Mutating a minibinder against a GAF domain-containing protein

The target is a GAF domain-containing protein from Actinomycetota, possibly just one domain of it. The site combines loops, strands and helices, with acidic side chains around a small hydrophobic patch.

Target sequence: MTAVYRAPMRSRRDDIDPQASLDRALSVGVVGFGDAGFGERLARRVDRFADIEDGSFVWTRDADGLFWLGRIEGPYRRDDTDEAAAVDLVHVRPCRWLSEPILESDVPAAVLATYARGGRNFQQTHDPDVGPHTERVWDARSDQIS

Starting minibinder, 85 residues: MSEIEKLVEELKRVLERVPPKDEEEREYVAEEIEKVIGMDFEGIKATFRKILKKVKDRVLKEFVKAGLVGVYAIHRREEKRRRRR

Here is the predicted structure of the unmutated complex.
Amino acid sequence: MTAVYRAPMRSRRDDIDPQASLDRALSVGVVGFGDAGFGERLARRVDRFADIEDGSFVWTRDADGLFWLGRIEGPYRRDDTDEAAAVDLVHVRPCRWLSEPILESDVPAAVLATYARGGRNFQQTHDPDVGPHTERVWDARSDQIS
Amino acid sequence: MSEIEKLVEELKRVLERVPPKDEEEREYVAEEIEKVIGMDFEGIKATFRKILKKVKDRVLKEFVKAGLVGVYAIHRREEKRRRRR
Repeated sequence: MTAVYRAPMRSRRDDIDPQASLDRALSVGVVGFGDAGFGERLARRVDRFADIEDGSFVWTRDADGLFWLGRIEGPYRRDDTDEAAAVDLVHVRPCRWLSEPILESDVPAAVLATYARGGRNFQQTHDPDVGPHTERVWDARSDQIS
Repeated sequence: MSEIEKLVEELKRVLERVPPKDEEEREYVAEEIEKVIGMDFEGIKATFRKILKKVKDRVLKEFVKAGLVGVYAIHRREEKRRRRR
């Protein structure tokens, strides 16, 4: 069963525009999180993130309330560029994003519910229907990939 | 007529059938989407974001979001045409 994650990509630094972090992720083809606000838990979060299976799905929501769906396609790396640091998106994995956003009506209910509650954590969504629903959305949009 | 101009005309046509609680919001949406003609992709996105922040009616919000998805689709097709050259 393919795992599905929520990836808010919102820095815990209040001086960073959350849309800027997401824009970078979509533009360069990555998903992840930053350094800020984790303290001693950062290493554990990085280890868990690095262990996620390739092919796992990620859902993110932009500032306009539109959703984006991506698929993790490679190993963890720390992005040390100034551009990544500027948006606090430095712990990353390659991610293939669909080229068009997705309306709420096509988003799995469990994903909508996790984003309605808010929060900044990269987390797995465990609802039993979320995997099959996400696969249907992905497969229906195969022309957006190649 | 450009693809954006066609989208705007389609959106205006559909908008007449949206049953909003507030006709002022409907008129606001119609006026603002017209302004995107001639803008680049970033300007169009900014205009739609402004509309989404101001409009309160849920049906109109969903209408505007659907329009924005159309904007992304046009942009994707334009990007593909540029790469094929």

All structures and effects here are computed, and none has been confirmed by experiment.

From binder helix 3, Arg49 and Leu52 meet target Asp64. Along helix 4, Leu68, Val69 and Tyr72 cover the target's Leu66, Trp68, Pro101 and Leu103, while Lys65 pairs with target Glu104, and Arg76 with target Glu100 and Asp143.

In step 1, p.Pro20Ser with p.Thr47Val renders the binder more potent in the prediction, and both are carried into the running best. Neither position, one in a loop and one in helix 3, steadily touches the target before or after. Their contacts don't explain the gain, and neither mutation can be credited alone.

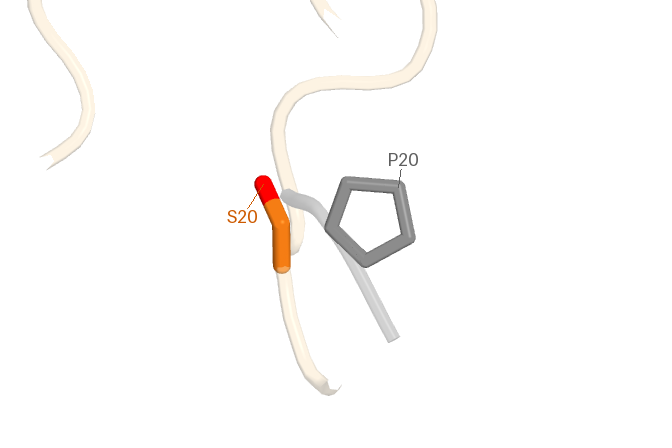
The binder's p.Pro20Ser, old side chain gray and new orange, with no target residue (blue in other close-ups) near enough to draw. Here and below, any dashes link polar atoms that lie close in one sampled model; the description keeps to bonds found in a majority of the models.

In step 2, given p.Leu52Ala, predicted binding drops. The helix 3 leucine rests against target Asp64; alanine loses that contact, and binder Lys65 also loses its salt bridge to target Glu104. A methyl group is probably too small to fill the space.

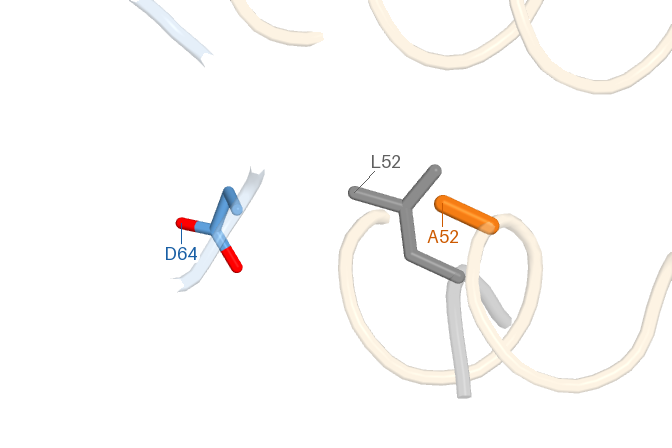
The binder's p.Leu52Ala beside target Asp64.

According to the prediction, step 3's p.Leu52Lys and p.Leu68Asn make the binder far worse at holding the target. Both leucines lie against target Asp64, with Leu68 also reaching target Leu66, and the variant cannot be placed reliably. Losing two hydrophobic side chains is a plausible cause, though their shares are not separated here.

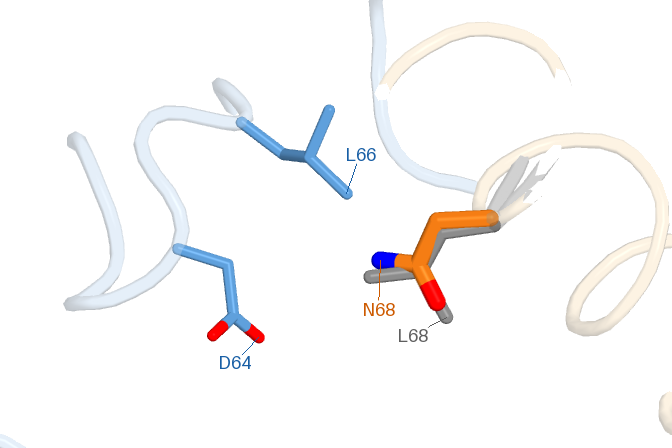
The binder's p.Leu68Asn, laid onto the earlier design's pose, with target Asp64 and Leu66.

The binder with p.Leu52Asp, step 4, is predicted to underperform the running best badly. Leucine's packing against target Asp64 gives way to an uncertain docking, presumably because one carboxylate would now face another.

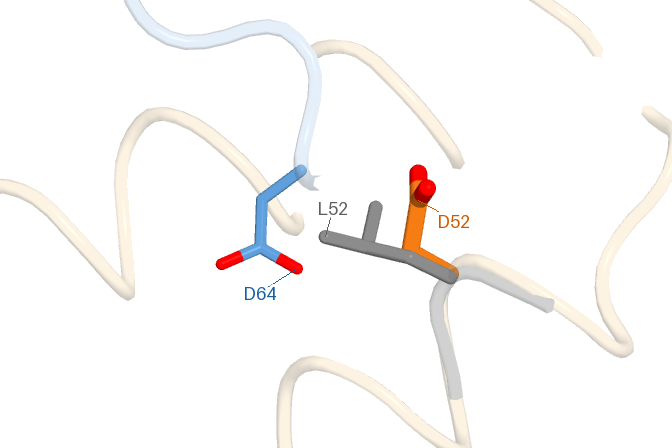
The binder's p.Leu52Asp, superimposed on the earlier design's pose, with target Asp64.

Computed affinity following p.Ala66Leu, step 5, turns out lower. This helix 4 position only grazes target Leu103 with either side chain. The extra bulk buys no packing, and the contacts leave the loss unexplained.

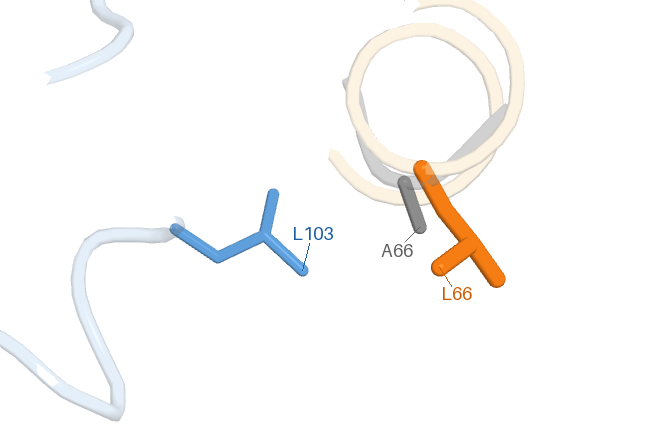
The binder's p.Ala66Leu near target Leu103.

Introducing p.Leu68Asn alone, in step 6, is expected to leave a much weaker binder. Asparagine keeps leucine's contact with target Leu66 but loses Asp64, and binder Tyr72 replaces Val69 against that target leucine. A polar amide seems a poor fit for this patch, and it could account for much of the loss in step 3.

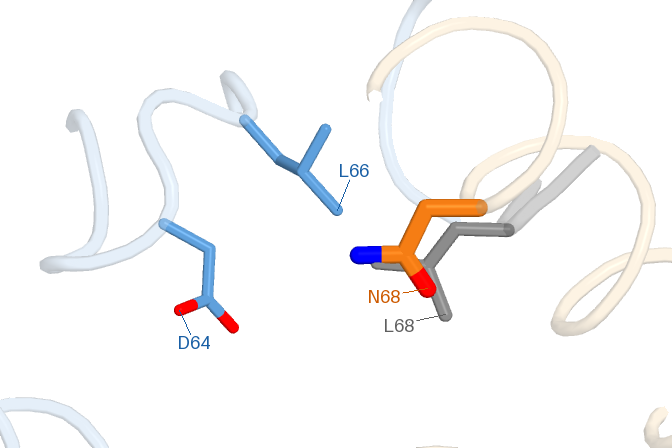
The binder's p.Leu68Asn with target Asp64 and Leu66.

In step 7, p.Lys65Glu renders the modelled binder far less potent. The lysine lies along target Gly65 and Leu66 and pairs with Glu104, whereas the glutamate variant finds no dependable placement. Reversing the charge near target Asp64 and Glu104 likely creates repulsion.

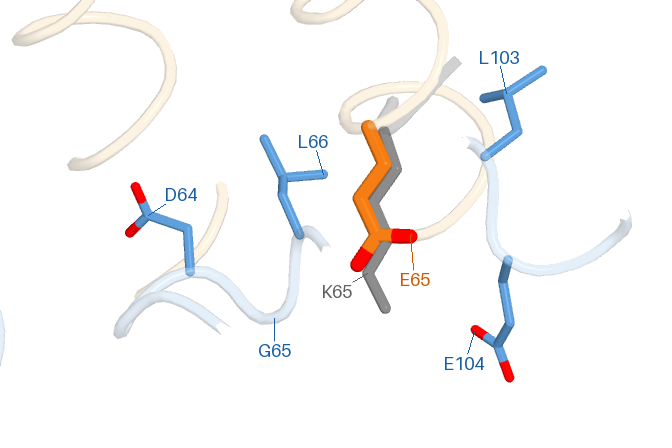
The binder's p.Lys65Glu among target Asp64, Gly65, Leu66, Leu103 and Glu104.

With p.Lys21Glu, step 8, predicted binding stays about level, and the mutation is not kept. Neither side chain at this loop position makes lasting contact with the target, which is probably why the same charge reversal is tolerated here.

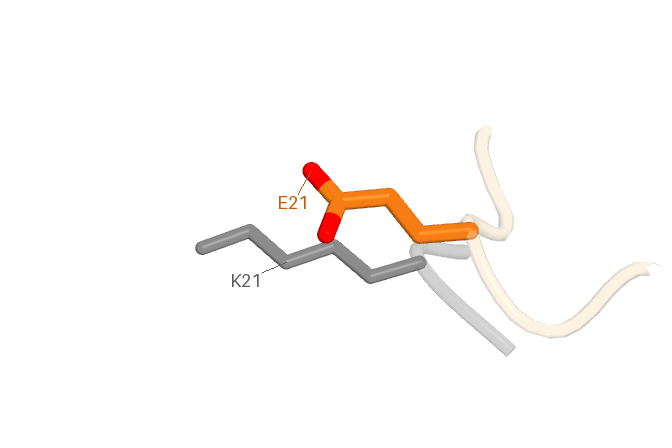
The binder's p.Lys21Glu, with no target residue close enough to show.

For step 9, the prediction has p.Lys65Leu with p.Gly70Ala holding the target far less well. Leucine still touches target Leu66 but gives up Gly65 and the Glu104 salt bridge; binder position 70, in helix 4, has no steady contact either way. Binder Glu62 no longer sits near the like-charged target Glu104, but any relief is insufficient. The missing lysine is the likelier cause, although it is not isolated.

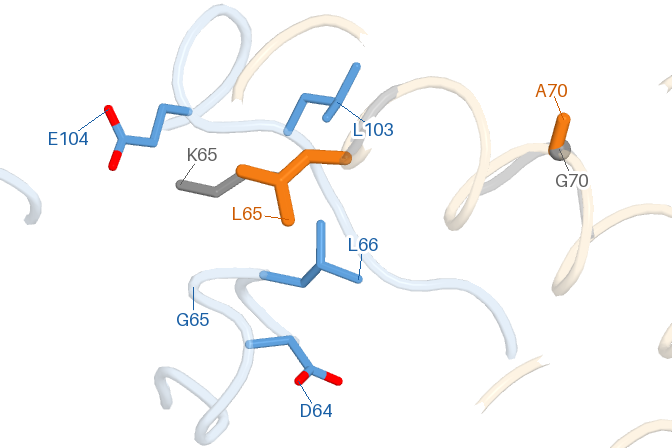
The binder's p.Lys65Leu and p.Gly70Ala with target Asp64, Gly65, Leu66, Leu103 and Glu104.

Carrying p.Lys65Asn and p.Tyr72Phe, the step 10 binder falls far short of the running best in predicted binding. No trustworthy complex emerges. Asparagine lacks the reach and charge that lysine offers target Glu104, while phenylalanine removes the hydroxyl from the ring that sits on target Trp68 and Pro101. Either could contribute.

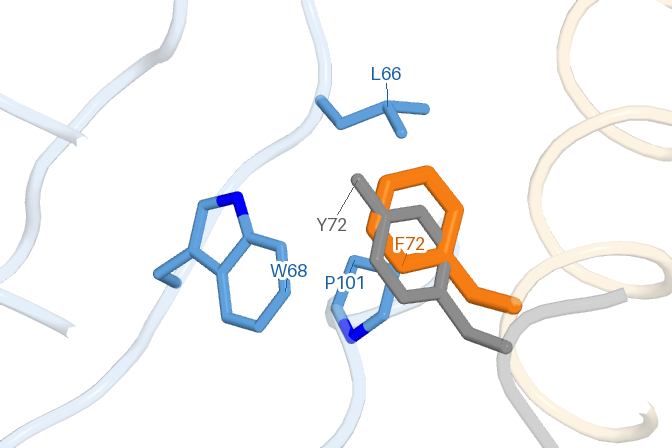
The binder's p.Tyr72Phe with target Leu66, Trp68 and Pro101.

After p.Lys65Leu and p.Arg76Lys, step 11, modelled affinity is much lower. The leucine touches target Asp64 and Leu66 but cannot pair with Glu104. Binder Arg76 contacts target Ser99 and Gln144 and bridges Glu100 and Asp143; lysine retains only Ser99. Arginine's broad guanidinium group may span the two acids as a single amine cannot, though its share of the loss is unknown.

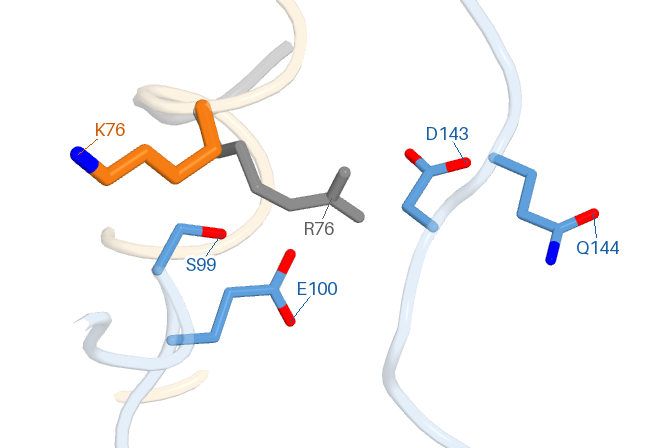
The binder's p.Arg76Lys with target Ser99, Glu100, Asp143 and Gln144.

Swapping in p.Lys65Leu and p.Lys80Arg at step 12 is predicted to leave a weaker binder. Leucine again meets target Asp64 and Leu66 without a salt bridge, and binder Val69 slips off target Leu66. Binder Lys80 hydrogen-bonds to the backbone of target Asp143, a residue that arginine merely brushes. The loss is milder than with the other p.Lys65Leu pairs, for reasons the contacts don't reveal.

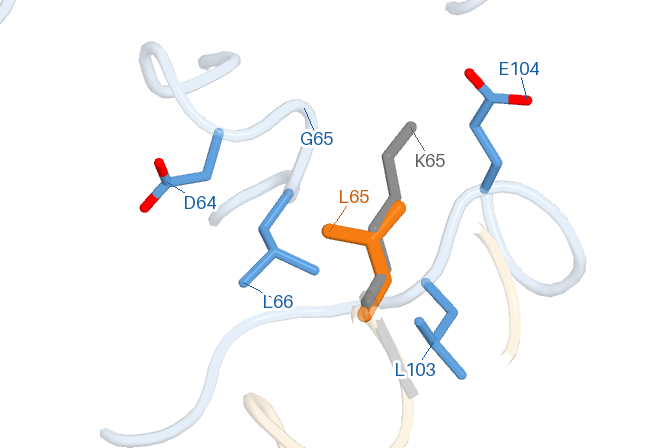
The binder's p.Lys65Leu among target Asp64, Gly65, Leu66, Leu103 and Glu104.

In step 13, p.Leu52Met with p.Arg76Gln lowers the binder's computed potency. Methionine preserves the contact with target Asp64, but glutamine keeps only target Ser99 and forfeits the bridges to Glu100 and Asp143. Binder Lys65 and Val69 also let go of target Glu104 and Leu66, respectively. The lost arginine is an obvious suspect, but methionine may contribute.

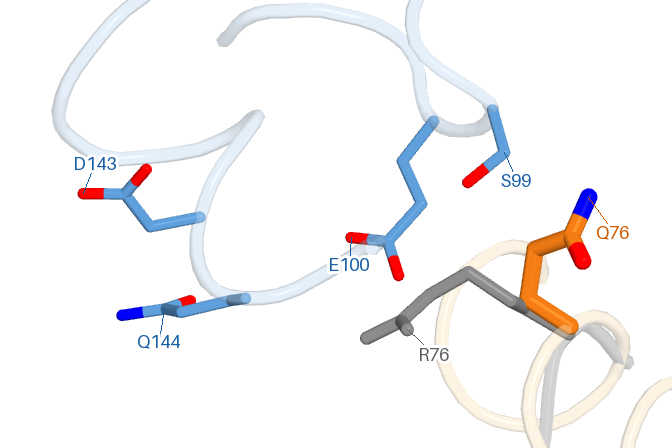
The binder's p.Arg76Gln with target Ser99, Glu100, Asp143 and Gln144.

Given p.Arg49Phe, step 14, expected binding drops steeply. The helix 3 arginine lies against target Asp64 and forms a salt bridge with it; with phenylalanine, the binder's position becomes uncertain. An aromatic ring would presumably crowd that carboxylate without offsetting its charge.

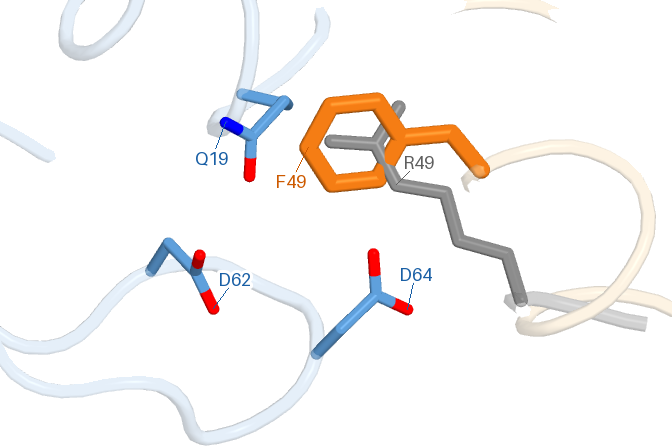
The binder's p.Arg49Phe with target Gln19, Asp62 and Asp64.

By the prediction for step 15, p.Leu68Arg makes the binder much worse at holding the target. Where leucine fits against target Asp64 and Leu66, arginine yields no convincing arrangement. Taken with the asparagine result, this suggests a need for compact hydrophobic packing, even with an acid next door.

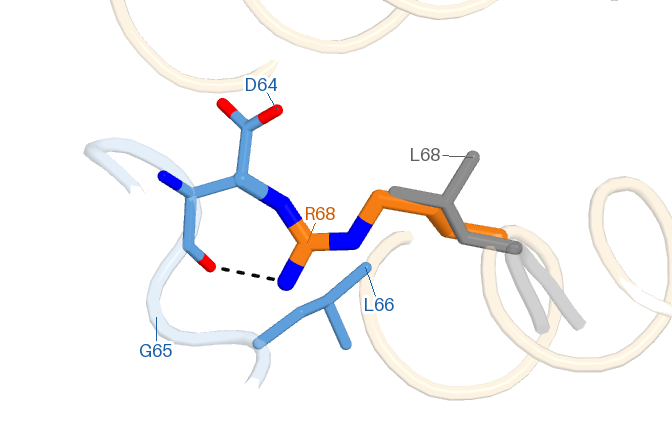
The binder's p.Leu68Arg with target Asp64, Gly65 and Leu66.

The binder with p.Lys65Arg, step 16, is predicted to outbind the running best, and the mutation is kept. Arginine still lies along target Gly65 and Leu66, but trades the Glu104 salt bridge for a hydrogen bond to the backbone of target Asp64. That salt bridge therefore appears dispensable. What fits all the variants here is a preference for a long, positive side chain, with arginine perhaps better shaped to reach the backbone.

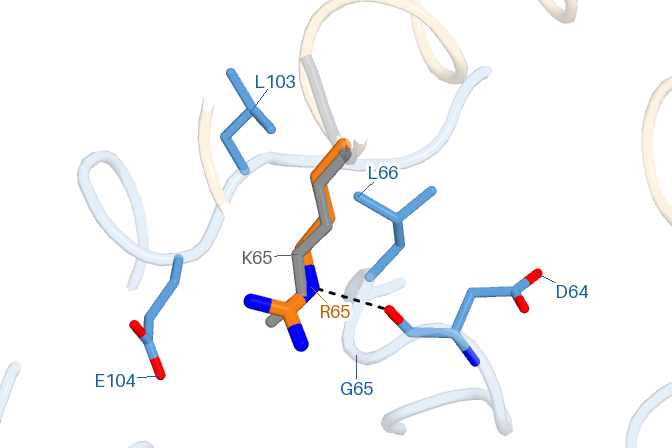
The binder's p.Lys65Arg among target Asp64, Gly65, Leu66, Leu103 and Glu104.

The best design overall carries p.Pro20Ser, p.Thr47Val and p.Lys65Arg. It is predicted to bind far better than the start, with a confidently modelled interface.

Final sequence: MSEIEKLVEELKRVLERVPSKDEEEREYVAEEIEKVIGMDFEGIKAVFRKILKKVKDRVLKEFVRAGLVGVYAIHRREEKRRRRR

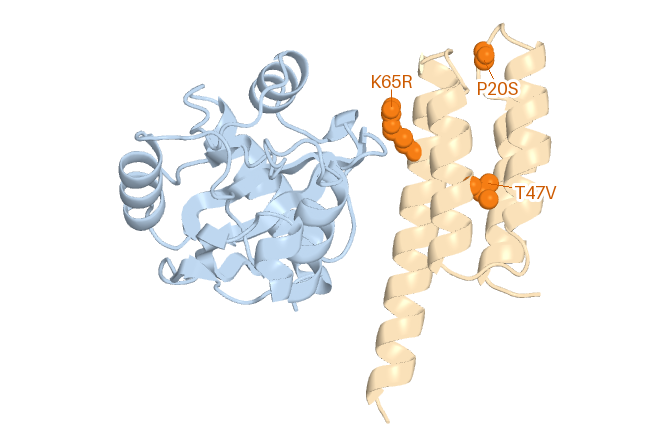
The whole final complex, target pale blue and binder pale orange, with side chains that differ from the start as orange spheres.

Against this target, the predictions favor hydrophobic packing flanked by positive charges. On binder helix 3, that means arginine at 49 and leucine at 52, both against target Asp64. On helix 4, it means arginine at 65 for the backbone of target Asp64, leucine at 68 against target Leu66, and probably arginine at 76 between target Glu100 and Asp143. Binder Val69 and Tyr72 complete the hydrophobic face, though neither is tested alone, and Ser20 and Val47 are favored as a pair. The predictions argue against shrinking or charging binder position 52, putting polar or charged groups at 68, enlarging 66, and giving up the positive charge at 49, 65 or, less certainly, 76.